Side-chain substitutions in a nanobody against a PIN domain

The surface this nanobody covers is mostly helical, a patch of aromatic and aliphatic side chains mixed with charged and polar ones. It belongs to a PIN domain protein from Prevotellaceae.

Target: MKNVLIDTNVILDFLMKREGFFEDARNVLALGYNKCYTLYLSSLSFSNIAYIARKKYTGDALYECFSEIRELVNVSSVNEVEVDSAIKLRSKDFEDALQYYSAKSVKADYIITRNTNDFTYSDIKVLTPREFTSLYL

Starting nanobody: QVKLQESGGGLVQPGESLTLSCAVSVRDSKIFFMGWYRQAPGKQREMVASIFGGFLKTYLDSVKGRFTVSRDNTKNTVKLQMNSLKPEDTAIYYCNALNPENGQLEDYWGQGTQVTVSS

In silico complex, binder last:
């Protein structure tokens, strides 16, 4: 079973029906459903989703949304080690660095993101949603 | 194999309502994602609504607040409630299922049902 870290923006592409990106994001999530892959979101991603999607998912709707997302994904931790490692990395995007070290904590085989250039330091293979779903062919 | 059959289309006046239904026939698997698409003459097919489970719902911006997708797991049906219909909603509406069976993504489509909103 391969472990896959999903960038926050990919899950948001699905939840917010972002034009041009929604279907690829949906297909990534569908591939995780059938046990070929173990999908992860960092714990940080849930905080970001709650804030960014706050107008769409208000009150109890947010918790129903999170409950259903948790049927699709596991959570990778962002703890002291991930924070310290991201600080030492000194990359241009601290949030992406936290996600990267969170991916390392679960021994991820892939990171899935629209912005592959934001993970150039990664020793984990970084793929777009379309590249990832094409591997299965 | 997954089979989809739409019903509920028809001819209506602006401002009226229709309910589309999609009967889903499967052998041994759960349907993962369901969606409704539409295609008007001369236009590309577009997603109108999608649903995962009972709650994760997504809508085309132009139908938000007017259309509601829902899923009845006991009858294995997916419905699209279409309120306040406008002439621009005129299209063939297709039910879609995405089924990740045997580690593969399989798209299944119904044959479509016509919705016509007269001017």
């Amino acid at each position: 079973m391969k472990n896959v870290l999903i960038d926050t923006n990919v899950i948001l592409d699905f939840l917010m029906k972002r034009e041009g990106f929604f279907e690829d994001a949906r297909n990534v999530l569908a591939l995780g459903y059938n046990k070929c892959y173990t999908l992860y979101l960092s714990s940080l991603s849930f905080s970001n989703i709650a804030y960014i999607a706050r107008k769409k998912y208000t009150g109890d709707a947010l918790y129903e949304c999170f409950s259903e997302i948790r049927e699709l994904v596991n959570v990778s931790s962002v703890n002291e080690v991930e924070v310290d490692s991201a600080i030492k990395l000194r990359s241009k995007d601290f949030e992406d660095a936290l996600q990267y070290y969170s991916a390392k904590s679960v021994k991820a085989d892939y990171i899935i993101t629209r912005n592959t250039n934001d993970f150039t330091y990664s020793d984990i293979k970084v793929l777009t949603p379309r590249e990832f779903t094409s591997l299965y062919l | 194999q997954v089979k989809l059959q739409e019903s509920g289309g028809g001819l209506v006046q602006p401002g009226e309502s229709l309910t589309l239904s999609c009967a889903v026939s499967v052998r041994d698997s759960k349907i993962f994602f369901m969606g409704w698409y539409r295609q008007a003459p001369g236009k590309q097919r577009e997603m109108v609504a999608s649903i995962f489970g009972g709650f994760l719902k997504t809508y085309l911006d132009s139908v938000k607040g007017r259309f509601t997708v829902s899923r009845d797991n006991t009858k294995n049906t997916v419905k699209l409630q279409m309120n306040s219909l406008k002439p621009e909603d005129t299209a063939i509406y297709y039910c879609n299922a995405l089924n990740p069976e045997n580690g593969q993504l399989e798209d299944y489509w119904g044959q479509g049902t016509q919705v016509t909103v007269s001017s």

Numbering runs sequentially along each chain, without antibody conventions. Every structure and every verdict on binding here is computed, not measured. Each variant is compared with its parent, the best design so far. Substitutions are always in the binder.

1. Phe55 in CDR2 lies against the target's Tyr57, Ala61, Glu64, Cys65 and Glu68. Is predicted binding diminished in the Phe55→Tyr variant? No, it is enhanced, and this becomes the parent. Tyrosine keeps only the glutamate contacts, including a backbone hydrogen bond to Glu68, while the binder's Lys57 gains a backbone hydrogen bond to the target's Lys56. A more polar ring may suit these acidic neighbours.

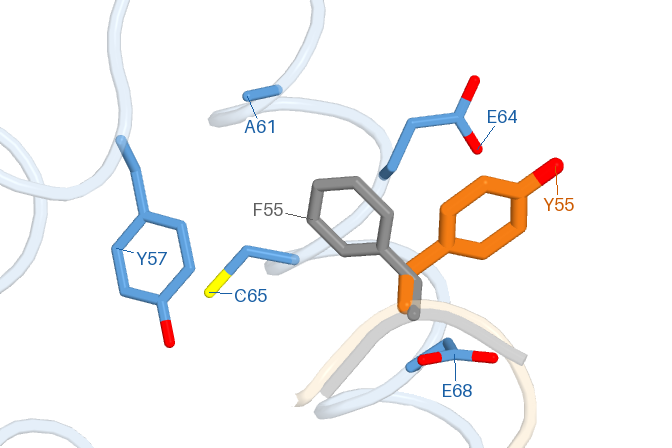
Phe55→Tyr beside the target's Glu64, Cys65 and Glu68, with the old side chain gray, the new one orange and target residues blue. Here and below, any dashes link polar atoms that lie close in one sampled model; the text goes by what most predictions agree on, which may be fewer bonds.

2. Leu105 in CDR3 rests on the target's Asn27, Leu31 and Leu137. Any predicted penalty from Leu105→Ser? Yes, a large one. Serine reaches only Asn27, so the lost hydrophobic contact with the leucines is the likely cost. A new salt bridge from the binder's Asp107 to the target's Arg26 does not make up for it.

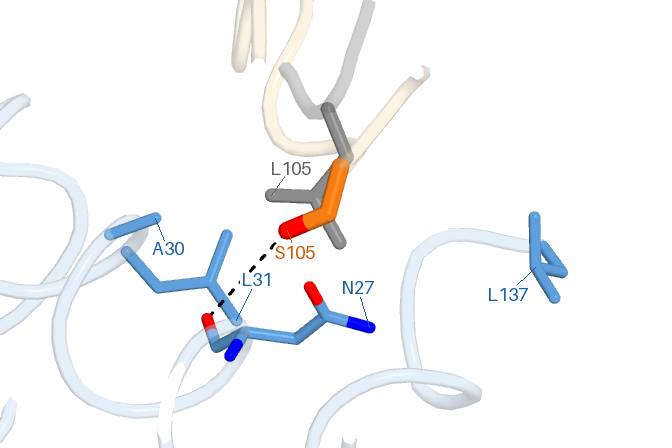
Leu105→Ser with the target's Asn27, Leu31 and Leu137.

3. Phe32 in CDR1 meets the target's Tyr33 and Leu72. How does Phe32→Leu affect recognition? It is predicted to suffer. Leucine touches Ala30 and Tyr33 but gives up Leu72, and the bond to the target's Lys56 goes too. Spanning this hydrophobic patch seems to take a broad ring.

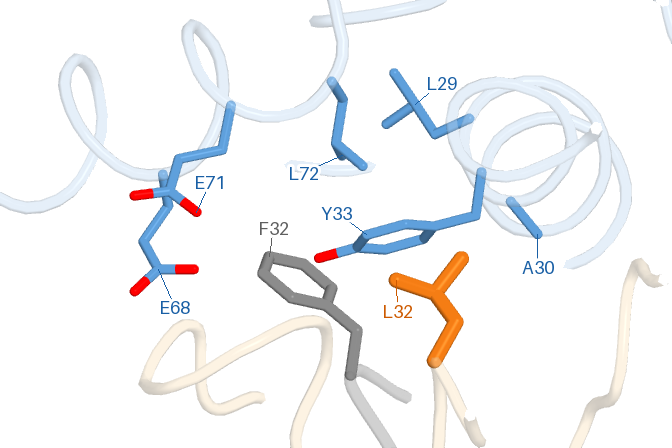
Phe32→Leu among the target's Ala30, Tyr33 and Leu72.

4. Leu56 in CDR2 nestles against the target's Leu15, Cys65 and Glu68, its backbone hydrogen-bonded to Glu68. Does Leu56→Tyr diminish modelled binding? Yes, greatly. Tyrosine hydrogen-bonds to the target's Tyr57 and the backbone of Leu15, but loses Cys65 and the Glu68 bond. The binder's Phe33 also parts from Phe14, Leu29 and Ala30, suggesting that the larger side chain disturbs the surrounding fit.

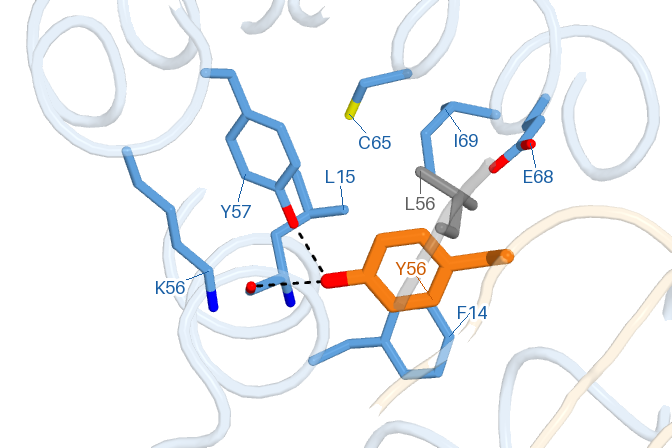
Leu56→Tyr with the target's Phe14, Leu15, Tyr57, Cys65 and Glu68.

5. Asn99 in CDR3 has no lasting contact with the target. Any penalty from Asn99→Asp? Yes, the prediction shows one. Aspartate makes no lasting contact either, so nothing direct explains it. Elsewhere the Asp107 salt bridge appears, while the binder's Phe33 leaves the target's Leu72 and the Lys56 bond is lost.

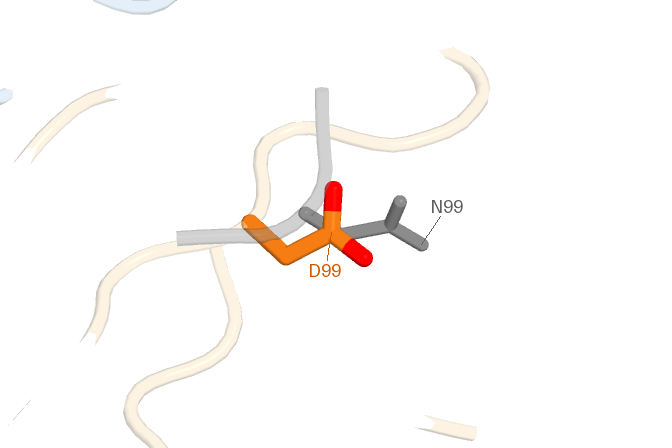
Asn99→Asp, with no target residue near enough to be drawn.

6. Gln104 in CDR3 just grazes the target's Leu31. What does Gln104→Ile do to recognition? Computed recognition declines. Isoleucine finds no stable partner, and in CDR1 Phe32 takes over the target's Leu29 and Ala30 from Phe33, which also loses Phe14. Why this should follow is unclear.

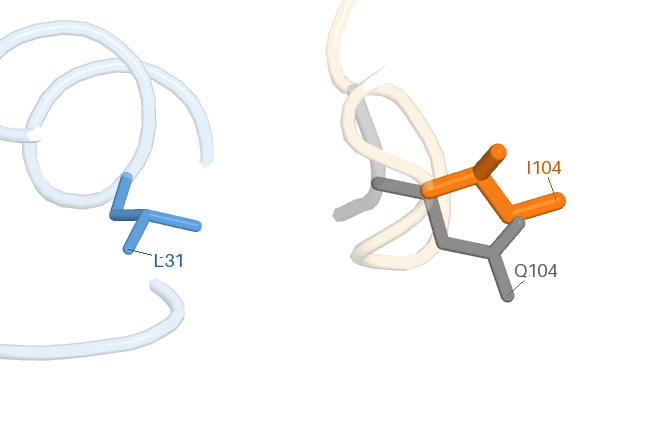
Gln104→Ile near the target's Leu31.

7. The binder's Phe32 touches the target's Tyr33 and Leu72, and its Phe33 covers those along with Phe14, Arg26, Leu29 and Ala30. Gly53 in CDR2 brushes Glu68. Is predicted binding diminished by Phe32→Leu + Phe33→Trp + Gly53→Val? Yes, severely. No reliable binding arrangement emerges, so there are no contacts to read. Leu32 is already unfavorable alone, but the blame cannot be divided.

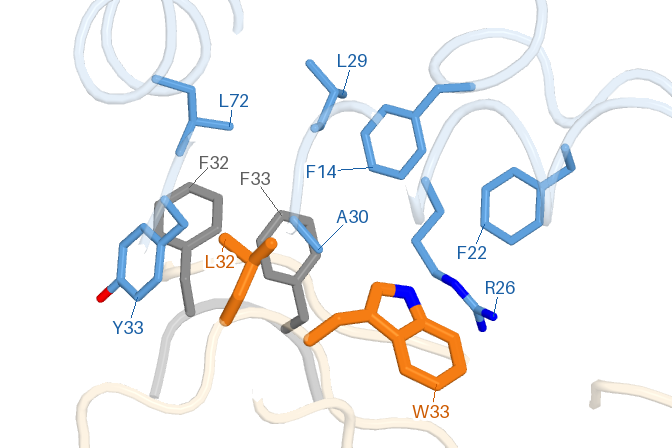
Phe33→Trp and Phe32→Leu with the target's Phe14, Arg26, Tyr33 and Leu72.

8. Gly54 in CDR2 hydrogen-bonds through its backbone to the target's Glu68. Any penalty from Gly54→Asn? None is predicted, and no bonus either, so the parent stays. The bond survives, presumably because it needs only the main chain.

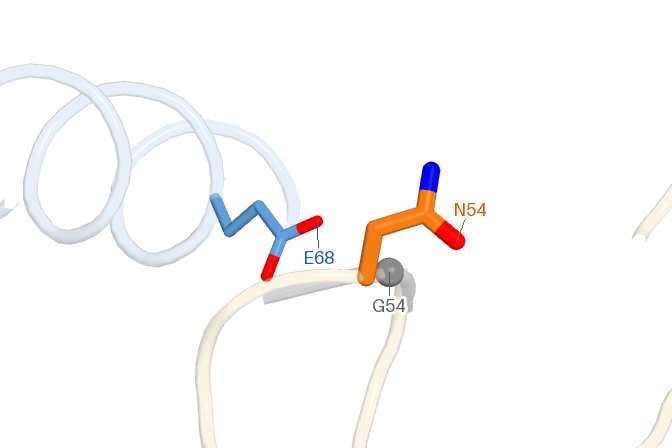
Gly54→Asn beside the target's Glu68.

9. Return to Phe33, spread from the target's Phe14 to Leu72. Thr58 in CDR2 leans on the target's Lys17, and Pro100 in CDR3 skims Asn34. How does recognition respond to Phe33→Trp + Thr58→Val + Pro100→Val? It improves greatly in the model, and all three pass into the new parent. Trp33 settles on Phe14, Phe22 and Arg26, while the binder's Phe32 extends to Phe14, Leu29 and Ala30. Val58 adds Phe22, and Val100 lies against Leu31 and Asn34. Better coverage of hydrophobic surface is the likely reason, though no single substitution can claim it.

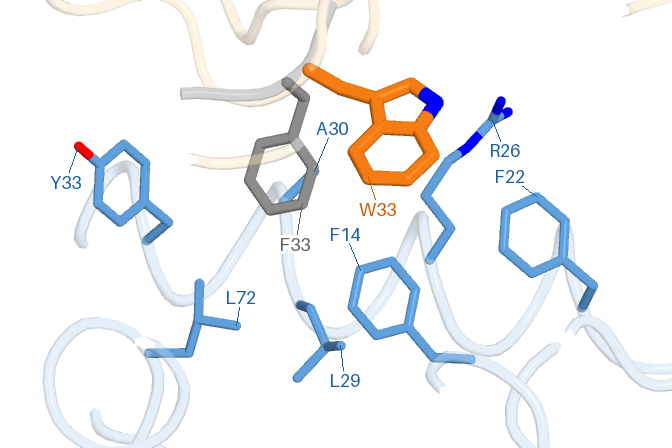
Phe33→Trp with the target's Phe14, Phe22, Arg26 and Leu29.

10. Tyr59 in CDR2 grazes the target's Lys17. In CDR3, Leu98 rests on Arg26, and Val100 on Leu31 and Asn34. Is expected binding diminished by Tyr59→Arg + Leu98→Ile + Val100→Glu? Yes, sharply. Arg59 remains marginal, Ile98 hardly reaches Arg26, and Glu100 abandons Leu31, only brushing Asn34 and Cys36. Lost nonpolar contact along CDR3 plausibly contributes.

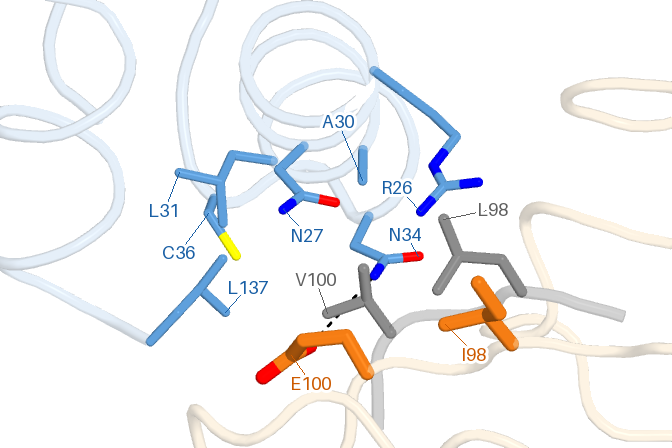
Val100→Glu and Leu98→Ile with the target's Arg26, Leu31, Asn34 and Cys36.

11. Gln104 now lightly touches the target's Tyr136 and Leu137. Any penalty from Gln104→Arg? The prediction is essentially unchanged, and glutamine stays. Arginine makes the same faint contacts. This edge position may accept long polar side chains more readily than a branched hydrophobic one like isoleucine.

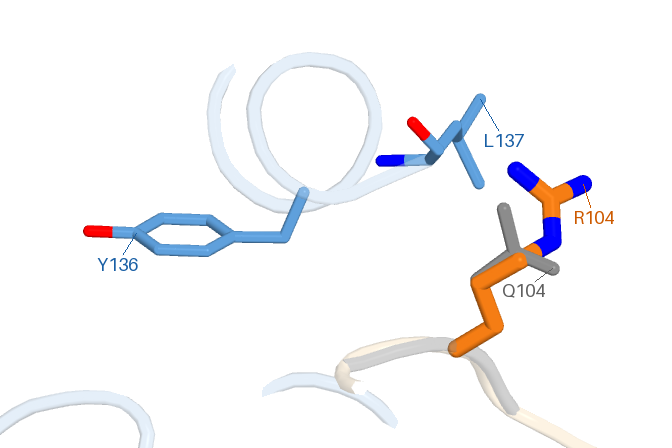
Gln104→Arg near the target's Tyr136 and Leu137.

12. Phe32 now spans the target's Phe14, Arg26, Leu29, Ala30, Tyr33 and Leu72, while Tyr59 and Asn99 skim Lys17 and Asn34 respectively. What becomes of recognition with Phe32→Leu + Tyr59→Pro + Asn99→Asp? It is predicted to suffer badly. Leu32 holds only Ala30 and Tyr33, Asp99 has no lasting partner, and the binder shifts on the target, although Pro59 gains a backbone hydrogen bond to Lys17. Leu32 and Asp99 each carry a cost alone, and probably do here too.

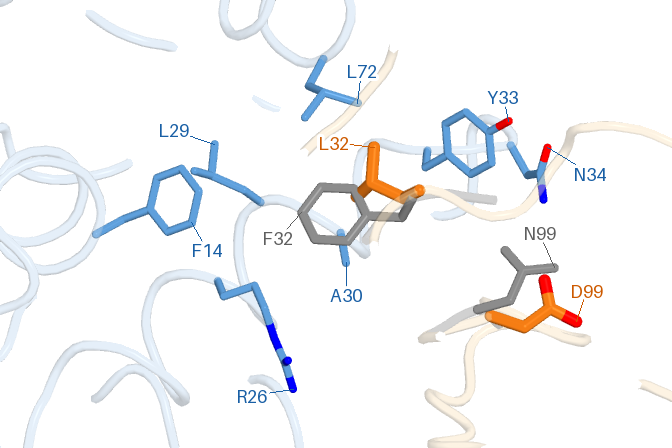
Phe32→Leu and Asn99→Asp with the target's Ala30, Tyr33, Asn34 and Leu72.

13. Leu105 still sits on the target's Asn27, Leu31 and Leu137. Does Leu105→Gly diminish predicted binding? Yes, heavily. Glycine loses these contacts, and the binder's Val100 comes off Leu31 as well. As with serine, the Asp107 salt bridge forms but seems a poor exchange for hydrophobic bulk.

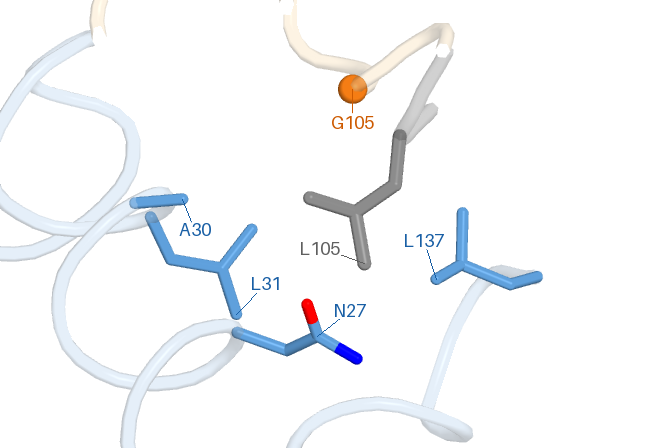
Leu105→Gly with the target's Asn27, Leu31 and Leu137.

14. Take Phe32 on its hydrophobic patch, Gly53 near the target's Glu68, and Leu105 on Asn27, Leu31 and Leu137. Any penalty from Phe32→Leu + Gly53→Ile + Leu105→Ile? Yes, a steep one is computed. Ile105 keeps leucine's partners, but Leu32 again retreats to Ala30 and Tyr33. Ile53 meets Tyr33, while the binder's Phe52 loses Glu68 and Glu71. Those losses cast suspicion on positions 32 and 53 without separating them.

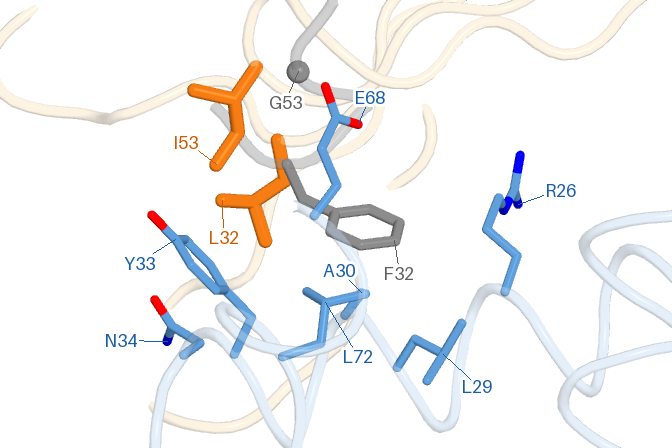
Phe32→Leu and Gly53→Ile with the target's Ala30, Tyr33, Glu68 and Leu72.

15. Gly53 brushes the target's Glu68, and Val58 lies on Lys17 and Phe22. How does Gly53→Tyr + Val58→Asp affect recognition? Modelled recognition falls a long way. Tyr53 reaches Glu68 and Glu71, but Asp58 loses Phe22 and forms no salt bridge with Lys17. The binder's Leu56 also leaves Cys65. A charge beside Phe22 may be costly, though the tyrosine could share the blame.

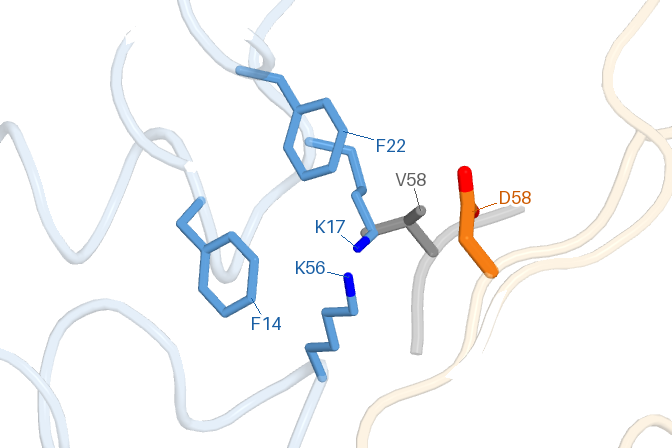
Val58→Asp with the target's Phe14, Lys17, Phe22 and Lys56.

16. Phe52 in CDR2 contacts the target's Tyr33, Glu68, Glu71 and Leu72, with Gly53 beside Glu68. Is predicted binding diminished by Phe52→Tyr + Gly53→His? No, it is enhanced, and both are kept. Tyr52 retains those contacts and hydrogen-bonds to Glu71, while His53 hydrogen-bonds to Tyr33 and Glu71. The pair probably succeeds by satisfying polar groups without sacrificing packing.

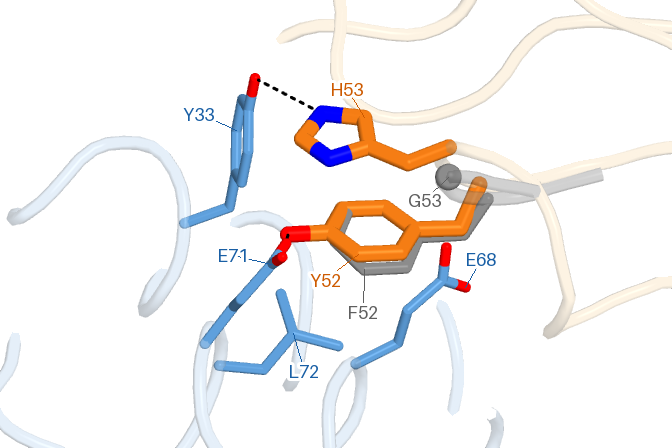
Phe52→Tyr and Gly53→His with the target's Tyr33, Glu68, Glu71 and Leu72.

That variant is the best overall. It carries Phe33→Trp + Phe52→Tyr + Gly53→His + Phe55→Tyr + Thr58→Val + Pro100→Val, and is predicted to bind far better than the start, with a confidently modelled interface.

Final nanobody: QVKLQESGGGLVQPGESLTLSCAVSVRDSKIFWMGWYRQAPGKQREMVASIYHGYLKVYLDSVKGRFTVSRDNTKNTVKLQMNSLKPEDTAIYYCNALNVENGQLEDYWGQGTQVTVSS

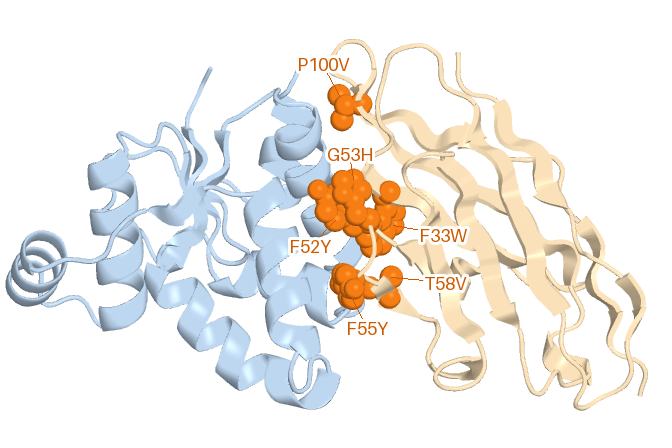
The final complex, with the target pale blue, the binder pale orange and side chains that differ from the start as orange spheres.

So what does this target want? The predictions favor an aromatic centre in CDR1, with Phe32 over the target's Leu29, Ala30, Tyr33 and Leu72, and Trp33 against Phe14, Phe22 and Arg26. Around it they favor aliphatic side chains: Leu56 by Cys65, Val58 by Phe22, Leu98 by Arg26, Val100 by Leu31 and Leu105 by Asn27. Along the target's acidic stretch they favor polar rings at binder positions 52, 53 and 55, with hydrogen bonds to Glu71 and backbone bonds from positions 54 to 56 to Glu68. Support for positions 33, 52, 53, 58, 98 and 100 comes only from combined substitutions.

The predictions tolerate Asn54 and Arg104, but disfavor Leu32, Tyr56, Asp99, Ile104 and small residues at 105. Acidic residues at 58 or 100, and valine, isoleucine or tyrosine at 53, appear only in combinations that fare poorly. Above all, they warn against trading established hydrophobic packing for a new hydrogen bond or salt bridge.